# Reading the interface of a nanobody against an actinomycete protein

The starting design is a 119-residue nanobody (VHH) that meets its target with all three CDR loops and part of its framework. The target is an Actinomycetota protein described as "often found in actinomycetes clustered with signal peptidase and/or RNaseHII". All structures and binding effects here come from a model's predictions, with nothing measured.

Target sequence: MSAYDIEAYENEQQLELYHEYRDVVGLFNFVVETERRFYLANYADVQMHQSAAGDIYFEVVMDDVWVWDIYRPSRFVKRVRVVTFKDVNVEELNKPEIEMPPSQV

Starting nanobody: EVQLVESGGGLVQAGGSLRLSCAASGFIDDTIKEGWYRQAPGKQRVVVASISSSGYTNYPDSVKGRFTISRDNAKNTVYLQMNSLKPEDTAVYYCAKIGFDGGGLITHWGQGTQVTVSS

Numbering is sequential along each chain, and residues belong to the nanobody unless marked as the target's.

Ile32 and Lys33 in CDR1 and Ile98 and Leu105 in CDR3 gather around target Leu27, a helical residue. CDR2 hydrogen-bonds to target Asn29, Asp63 and Asp64, while the framework rests against target Ile98, Glu99 and Pro101. Each variant is compared with the working design, meaning the best so far.

## Ser54Tyr + Leu105Arg

Ser54 in CDR2 hydrogen-bonds to target Asp64 through both backbone and side chain, and Leu105 lies against target Asp23 and Leu27. With tyrosine and arginine there, predicted affinity is far lower. The variant cannot be placed reliably, so crowding at 54 or a charge beside the target leucine are only possible causes.

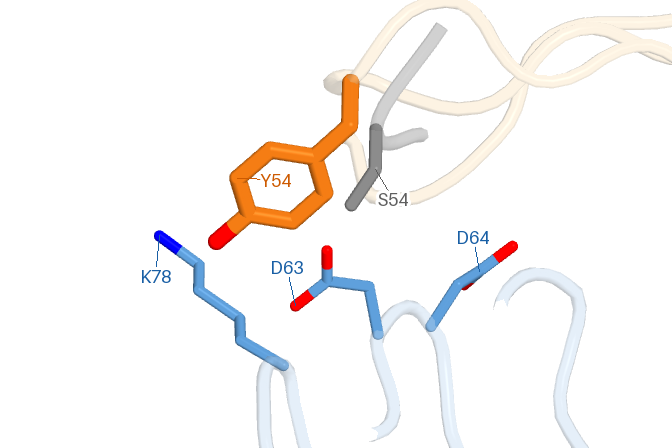
Ser54Tyr near target Asp63, Asp64 and Lys78, with the old side chain gray, the new one orange and target residues blue. Here and below, any dashes link polar atoms that lie close in one sampled model; a bond that most other predictions lack is treated as absent in the text.

## Ser53Ile + Ser54Ala

These edits remove two CDR2 hydroxyls that bond to target Asp64. Predicted binding is essentially unchanged, and the starting design stays. Ile53 only grazes the aspartate, Ala54 keeps the backbone bond, and Phe100 gains contact with target Val24. Neither hydroxyl appears essential.

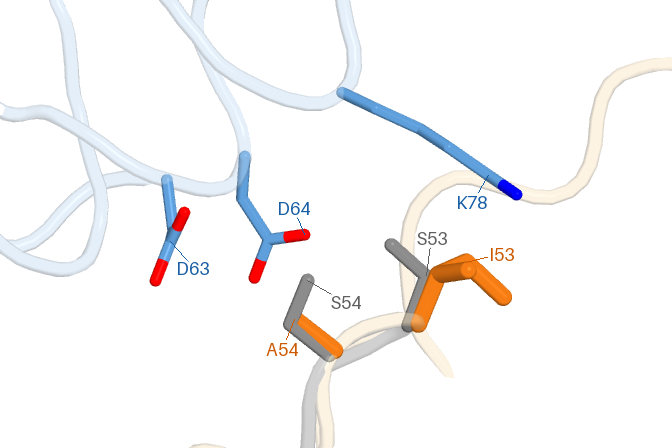
Ser53Ile + Ser54Ala beside target Asp63, Asp64 and Lys78.

## Lys33Phe

Lys33 in CDR1 touches target Leu27 and bonds to its backbone, but also sits near the like charge of target Lys95. Phenylalanine is predicted to improve binding, and this becomes the working design.

The ring settles against target Leu27 and Phe28, probably a better match for this nonpolar patch, and the charge pairing is gone. The nanobody also shifts: Asn58 now bonds to the backbone of target Leu27, while Ser53 loses its bond and Tyr37 and Val47 each give up a contact.

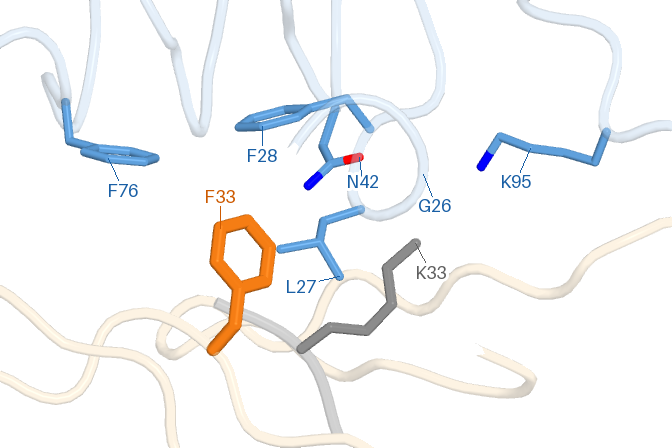
Lys33Phe among target Leu27, Phe28, Phe76 and Lys95.

## Phe33Lys + Tyr56Arg

This variant replaces the ring on target Leu27 and Phe28, along with CDR2's Tyr56, which covers target Asn42, Tyr43, Asp63 and Asp64. Predicted affinity decreases sharply. The pose moves and Lys33 makes only glancing contacts. Arg56 forms a salt bridge with target Asp63, which apparently cannot offset what the pair gives up.

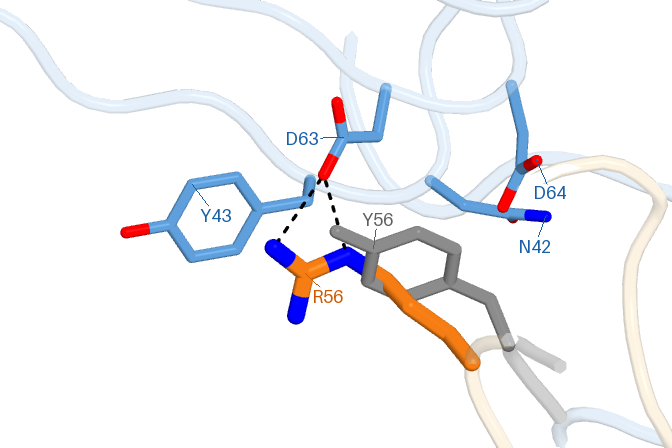
Tyr56Arg with target Asn42, Tyr43, Asp63 and Asp64.

## Tyr56Ser + Asn58Phe

In CDR2, Tyr56 hydrogen-bonds to target Asp63, and Asn58 to target Asn29, Asn42, Lys95 and the Leu27 backbone. Replacing both is predicted to impair binding severely. No dependable pose emerges, but serine lacks the tyrosine's packing surface and a phenyl ring cannot reproduce the amide's bonds, so either could contribute.

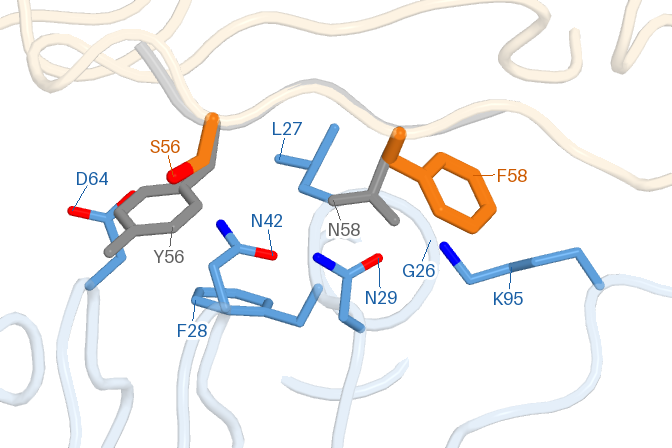
Tyr56Ser + Asn58Phe laid onto the earlier design's pose, near target Leu27, Asn29, Asn42, Asp64 and Lys95.

## Ser50Ile

Ser50 in CDR2 only brushes target Leu27. With isoleucine, predicted binding is greatly reduced. The new side chain hardly reaches the target either, so its own contacts explain little. Asn58 loses packing against target Leu27 and Phe28, and Tyr56 against target Asp64, suggesting that the added bulk disturbs its neighbors.

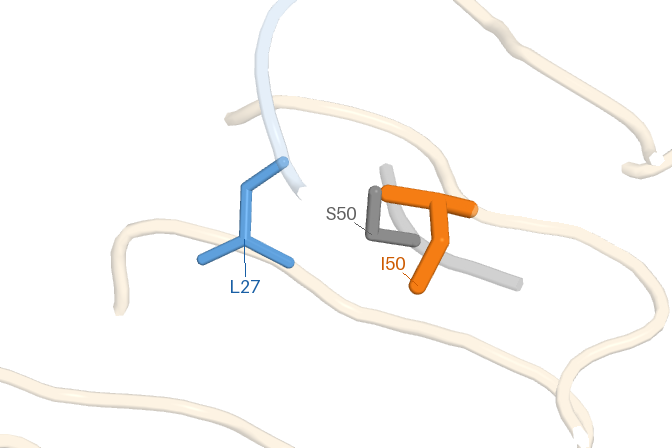
Ser50Ile next to target Leu27.

## Asn58Tyr + Ile106Val

Asn58 holds its web of hydrogen bonds beside target Leu27 and Phe28, whereas Ile106 in CDR3 has no steady target contact. Predicted affinity is much lower for this pair, and the model finds no convincing arrangement. Position 58 is the likelier cause because it has more to lose, though this variant cannot separate the two.

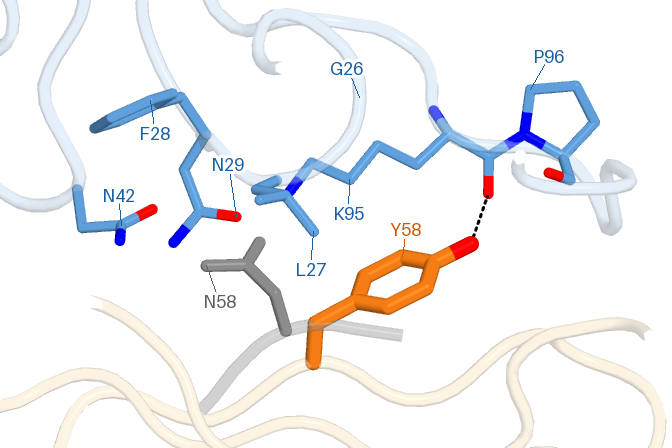
Asn58Tyr near target Leu27, Phe28, Asn29, Asn42 and Lys95.

## Ile32Trp + Tyr56Val

Ile32 in CDR1 touches target Phe76, and Tyr56 spans target Asn42, Tyr43, Asp63 and Asp64. Enlarging one and shrinking the other leaves predicted binding about the same, so neither edit is kept. Trp32 extends across target Phe76, Val77 and Lys78, while Val56 retains only target Asn42. A gain may be balancing a loss, or valine may be an adequate nonpolar substitute.

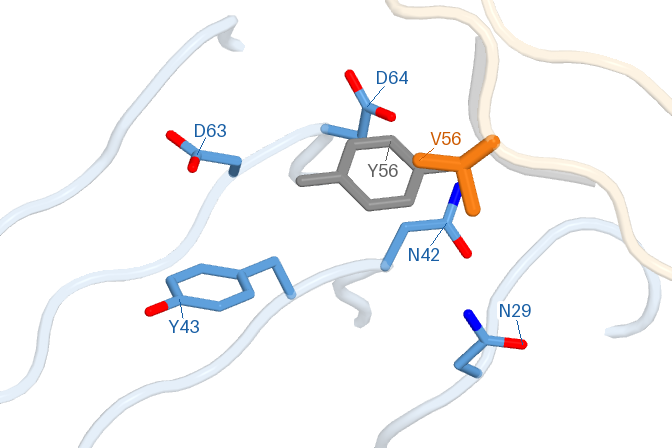
Tyr56Val facing target Asn42, Tyr43, Asp63 and Asp64.

## Asn58Tyr

Here the only edit replaces the amide linking target Leu27, Asn29, Asn42 and Lys95. Predicted affinity decreases steeply. Tyr58 leans on target Lys95 and bonds to its backbone, the pose shifts, and framework Asp61 loses its hold on that lysine. The site seems to need a compact polar group that can serve several partners.

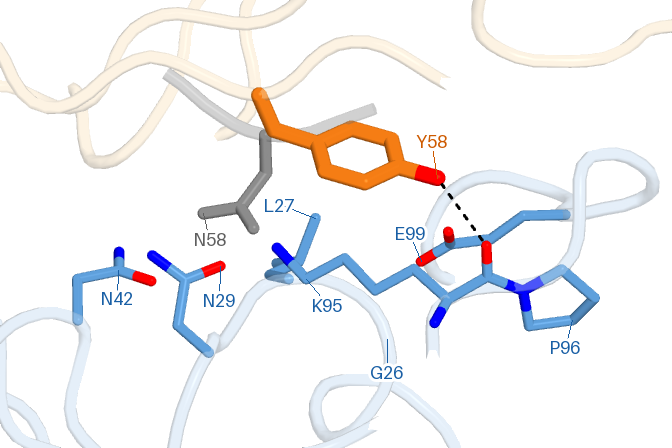
Asn58Tyr with target Leu27, Asn29, Asn42, Lys95 and Pro96.

## Ser52Asn + Phe100Asn

Ser52 in CDR2 bonds to target Asp64, and Phe100 in CDR3 rests on target Ser74. Asparagine at both positions is predicted to impair binding heavily. Without a trustworthy pose, a disturbed hydrogen bond cannot be told apart from lost aromatic packing.

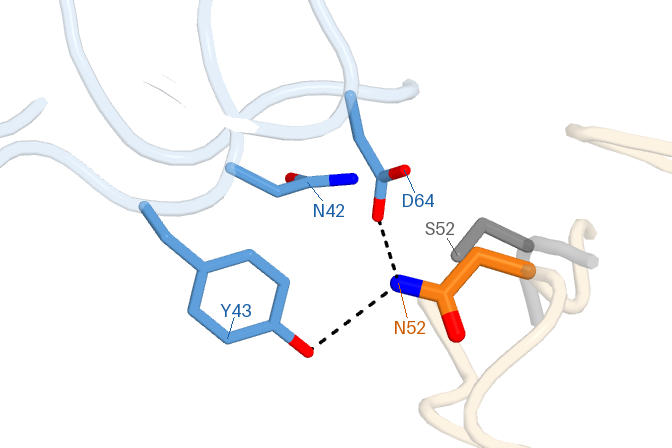
Ser52Asn near target Asn42, Tyr43 and Asp64.

## Phe33Ser

This edit swaps the ring lying on target Leu27 and Phe28 for a small polar side chain. Predicted binding is reduced. Ser33 scarcely reaches the leucine, and Asn58 loses its bond to target Asn29. Since serine is also uncharged, phenylalanine's advantage over lysine probably involves packing, beyond any relief of repulsion.

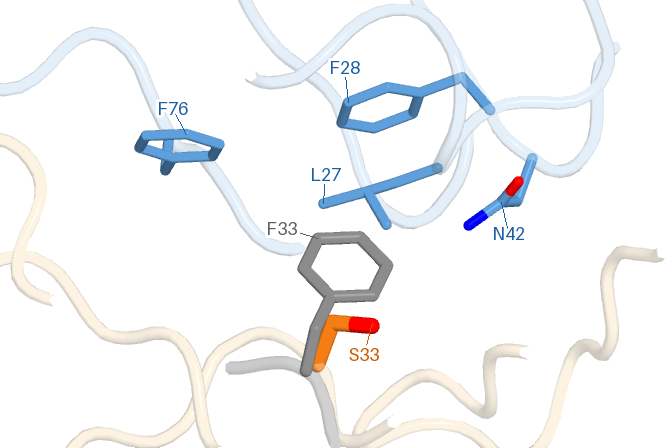
Phe33Ser beside target Leu27, Phe28, Asn42 and Phe76.

## Tyr56Asn

Tyr56 lies across target strand residues Asn42, Tyr43 and Asp63, bonding to the last. With asparagine, predicted affinity is far lower, and the complex has no well-defined geometry. Asparagine can still form hydrogen bonds, so the loss of reach and nonpolar surface is a plausible explanation.

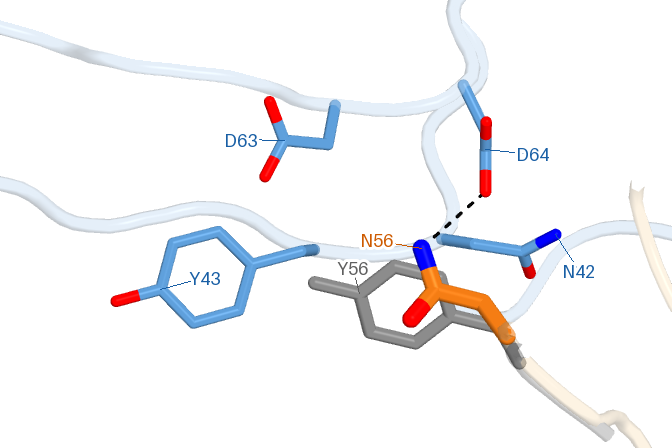
Tyr56Asn with target Asn42, Tyr43, Asp63 and Asp64.

## Asn58Tyr + Phe100Tyr

Tyrosines replace both Asn58, with its polar network, and Phe100, which touches target Ser74. Predicted affinity decreases. Tyr58 again settles on target Lys95, while Tyr100 hydrogen-bonds to target Glu20 and the backbone of target Arg75. The loss is smaller than with Asn58Tyr alone, suggesting that the hydroxyl at 100 recovers some ground.

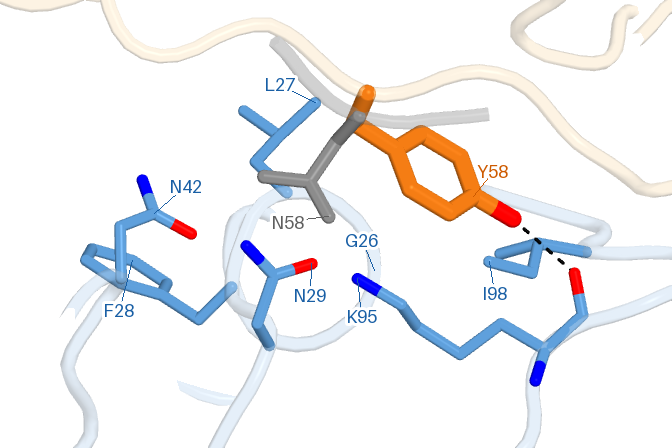
Asn58Tyr among target Leu27, Phe28, Asn29, Asn42 and Lys95.

## Ser54Gln + Gly102His

Ser54 bonds to target Asp64, and Gly102 in CDR3 just skims target Pro73. Predicted binding is improved, and both edits join Phe33 in the working design.

Gln54 keeps the aspartate bond and also reaches target Lys78, lying against it and bonding to its backbone. His102 has no lasting contact, and Phe100 picks up target Phe76. The longer polar side chain at 54 is a plausible contributor, but neither edit is tested alone.

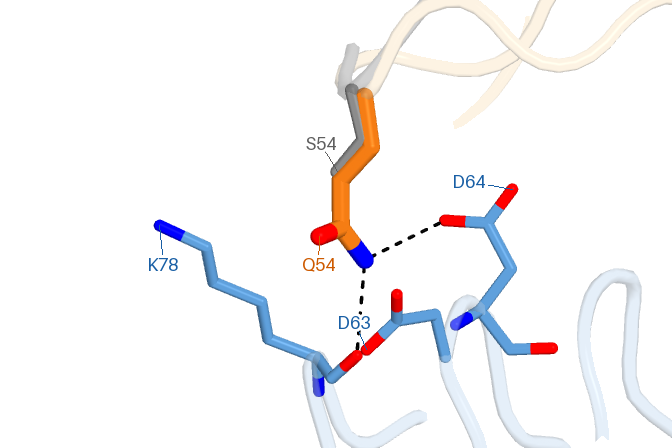
Ser54Gln beside target Asp63, Asp64 and Lys78.

## Ser53Glu + Leu105Trp

In the working design, Ser53 has no steady partner and Leu105 touches target Phe76. Predicted affinity increases with these edits, and both are carried forward.

Glu53 forms a salt bridge with target Lys78. Trp105 lies along target helix residues Glu20 and Val24 and hydrogen-bonds to the glutamate, a good fit for indole's broad face and NH group. Gly103 gains a backbone bond to target Arg75, though Tyr56 slips off target Asp64. Either edit, or both, could supply the gain.

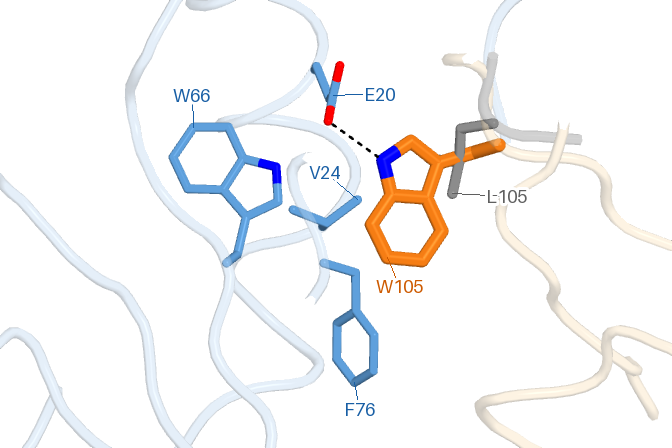
Leu105Trp with target Glu20, Val24, Trp66 and Phe76.

## Gln54Asn + Tyr56Ala

Gln54 bridges target Asp64 and Lys78, while Tyr56 covers target Asn42, Tyr43 and Asp63. Shortening both is predicted to impair binding. Each new residue makes a backbone bond to target Tyr43, but position 54 no longer reaches target Lys78 and position 56 loses target Asp63. CDR3 sheds contacts too, so the cost may extend beyond the edited loop.

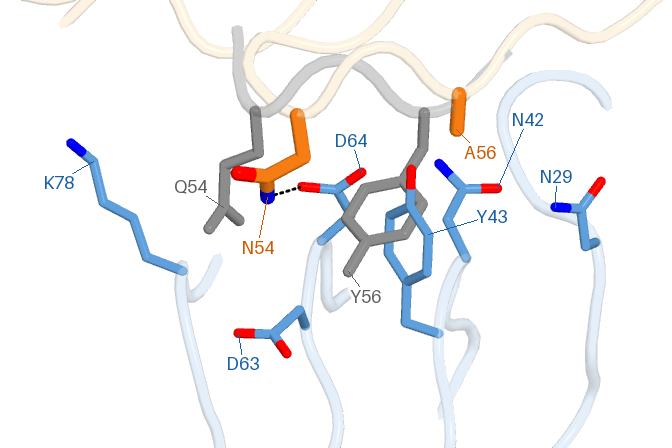
Gln54Asn + Tyr56Ala near target Asn42, Tyr43, Asp63, Asp64 and Lys78.

## Ser50Ala + Tyr56Arg

Ser50 makes slight contact with target Leu27, and Tyr56 packs against the target strands while bonding to target Asp63. Predicted binding is strongly reduced, with no reliable placement to interpret. Both variants containing Arg56 fare poorly despite the nearby target aspartates, although each carries a second edit.

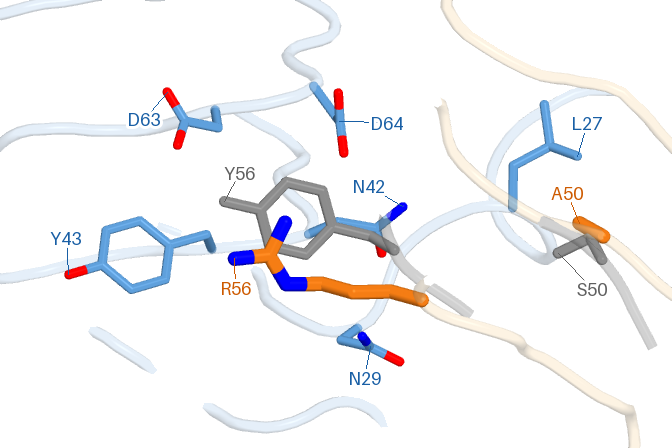
Ser50Ala + Tyr56Arg with target Leu27, Asn42, Tyr43, Asp63 and Asp64.

## Ser52Thr + Phe100Trp

Ser52 bonds to target Asp64, and Phe100 sits against target Ser74 and Arg75. With both enlarged, predicted affinity is much lower. The new residues keep those contacts and add packing, Thr52 on target Asp64 and Trp100 on target Glu20. The cost may be indirect: Asn58 loses target Phe28 and Asn42, and Gly103 loses its bond to target Arg75.

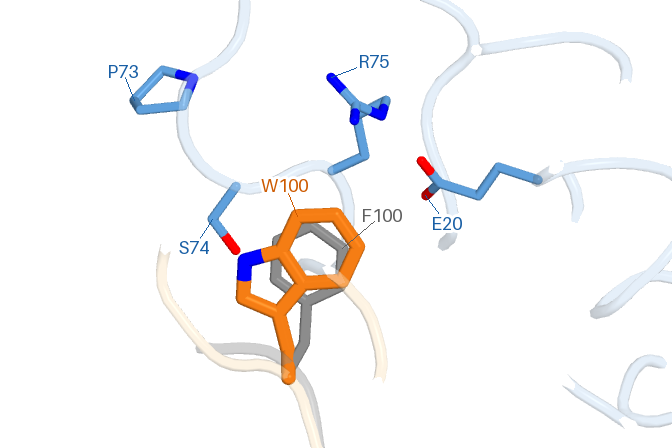
Phe100Trp near target Glu20, Pro73, Ser74 and Arg75.

## Lys33Phe + Ser53Glu + Ser54Gln + Gly102His + Leu105Trp

The best design of the series carries these five edits. Its predicted affinity is far higher than the starting design's, and its interface is modelled with moderate confidence.

Final nanobody: EVQLVESGGGLVQAGGSLRLSCAASGFIDDTIFEGWYRQAPGKQRVVVASISEQGYTNYPDSVKGRFTISRDNAKNTVYLQMNSLKPEDTAVYYCAKIGFDHGGWITHWGQGTQVTVSS

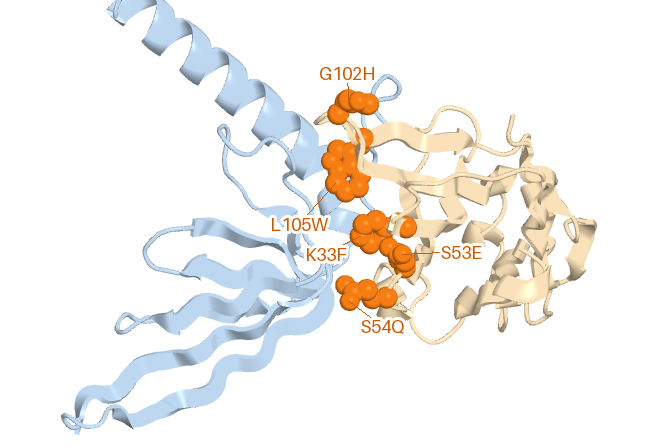
The final complex, with the target pale blue, the nanobody pale orange and side chains that differ from the start as orange spheres.

## What this target wants from a binder

The predictions favor nonpolar cover over target Leu27, Phe28 and Phe76, supplied by an aromatic residue at 33 with help from Ile32 and Ile98. Beside it, they favor a compact amide at 58 for target Asn42 and Lys95, and tyrosine at 56 across the target strands. Valine at 56 holds level in its one test, alongside Trp32.

The preferred CDR2 also has serine at 52 for target Asp64, an acid at 53 for target Lys78, and a glutamine at 54 long enough to reach both. In CDR3, Phe100 meets the target loop at Ser74 and Arg75, and Trp105 meets the target helix. The support for Glu53, Gln54 and Trp105 comes from paired edits. Framework residues, including Arg38, Val46 and Asp61, extend the interface along target Lys95 to Glu99.

The predictions disfavor lysine or serine at 33, isoleucine at 50, asparagine at 56 and an aromatic ring at 58. Paired edits also caution against arginine at 56 and against changing 52 and 100 together. A new contact is worth judging by what happens to its neighbors, especially the hydrogen bonds around Asn58.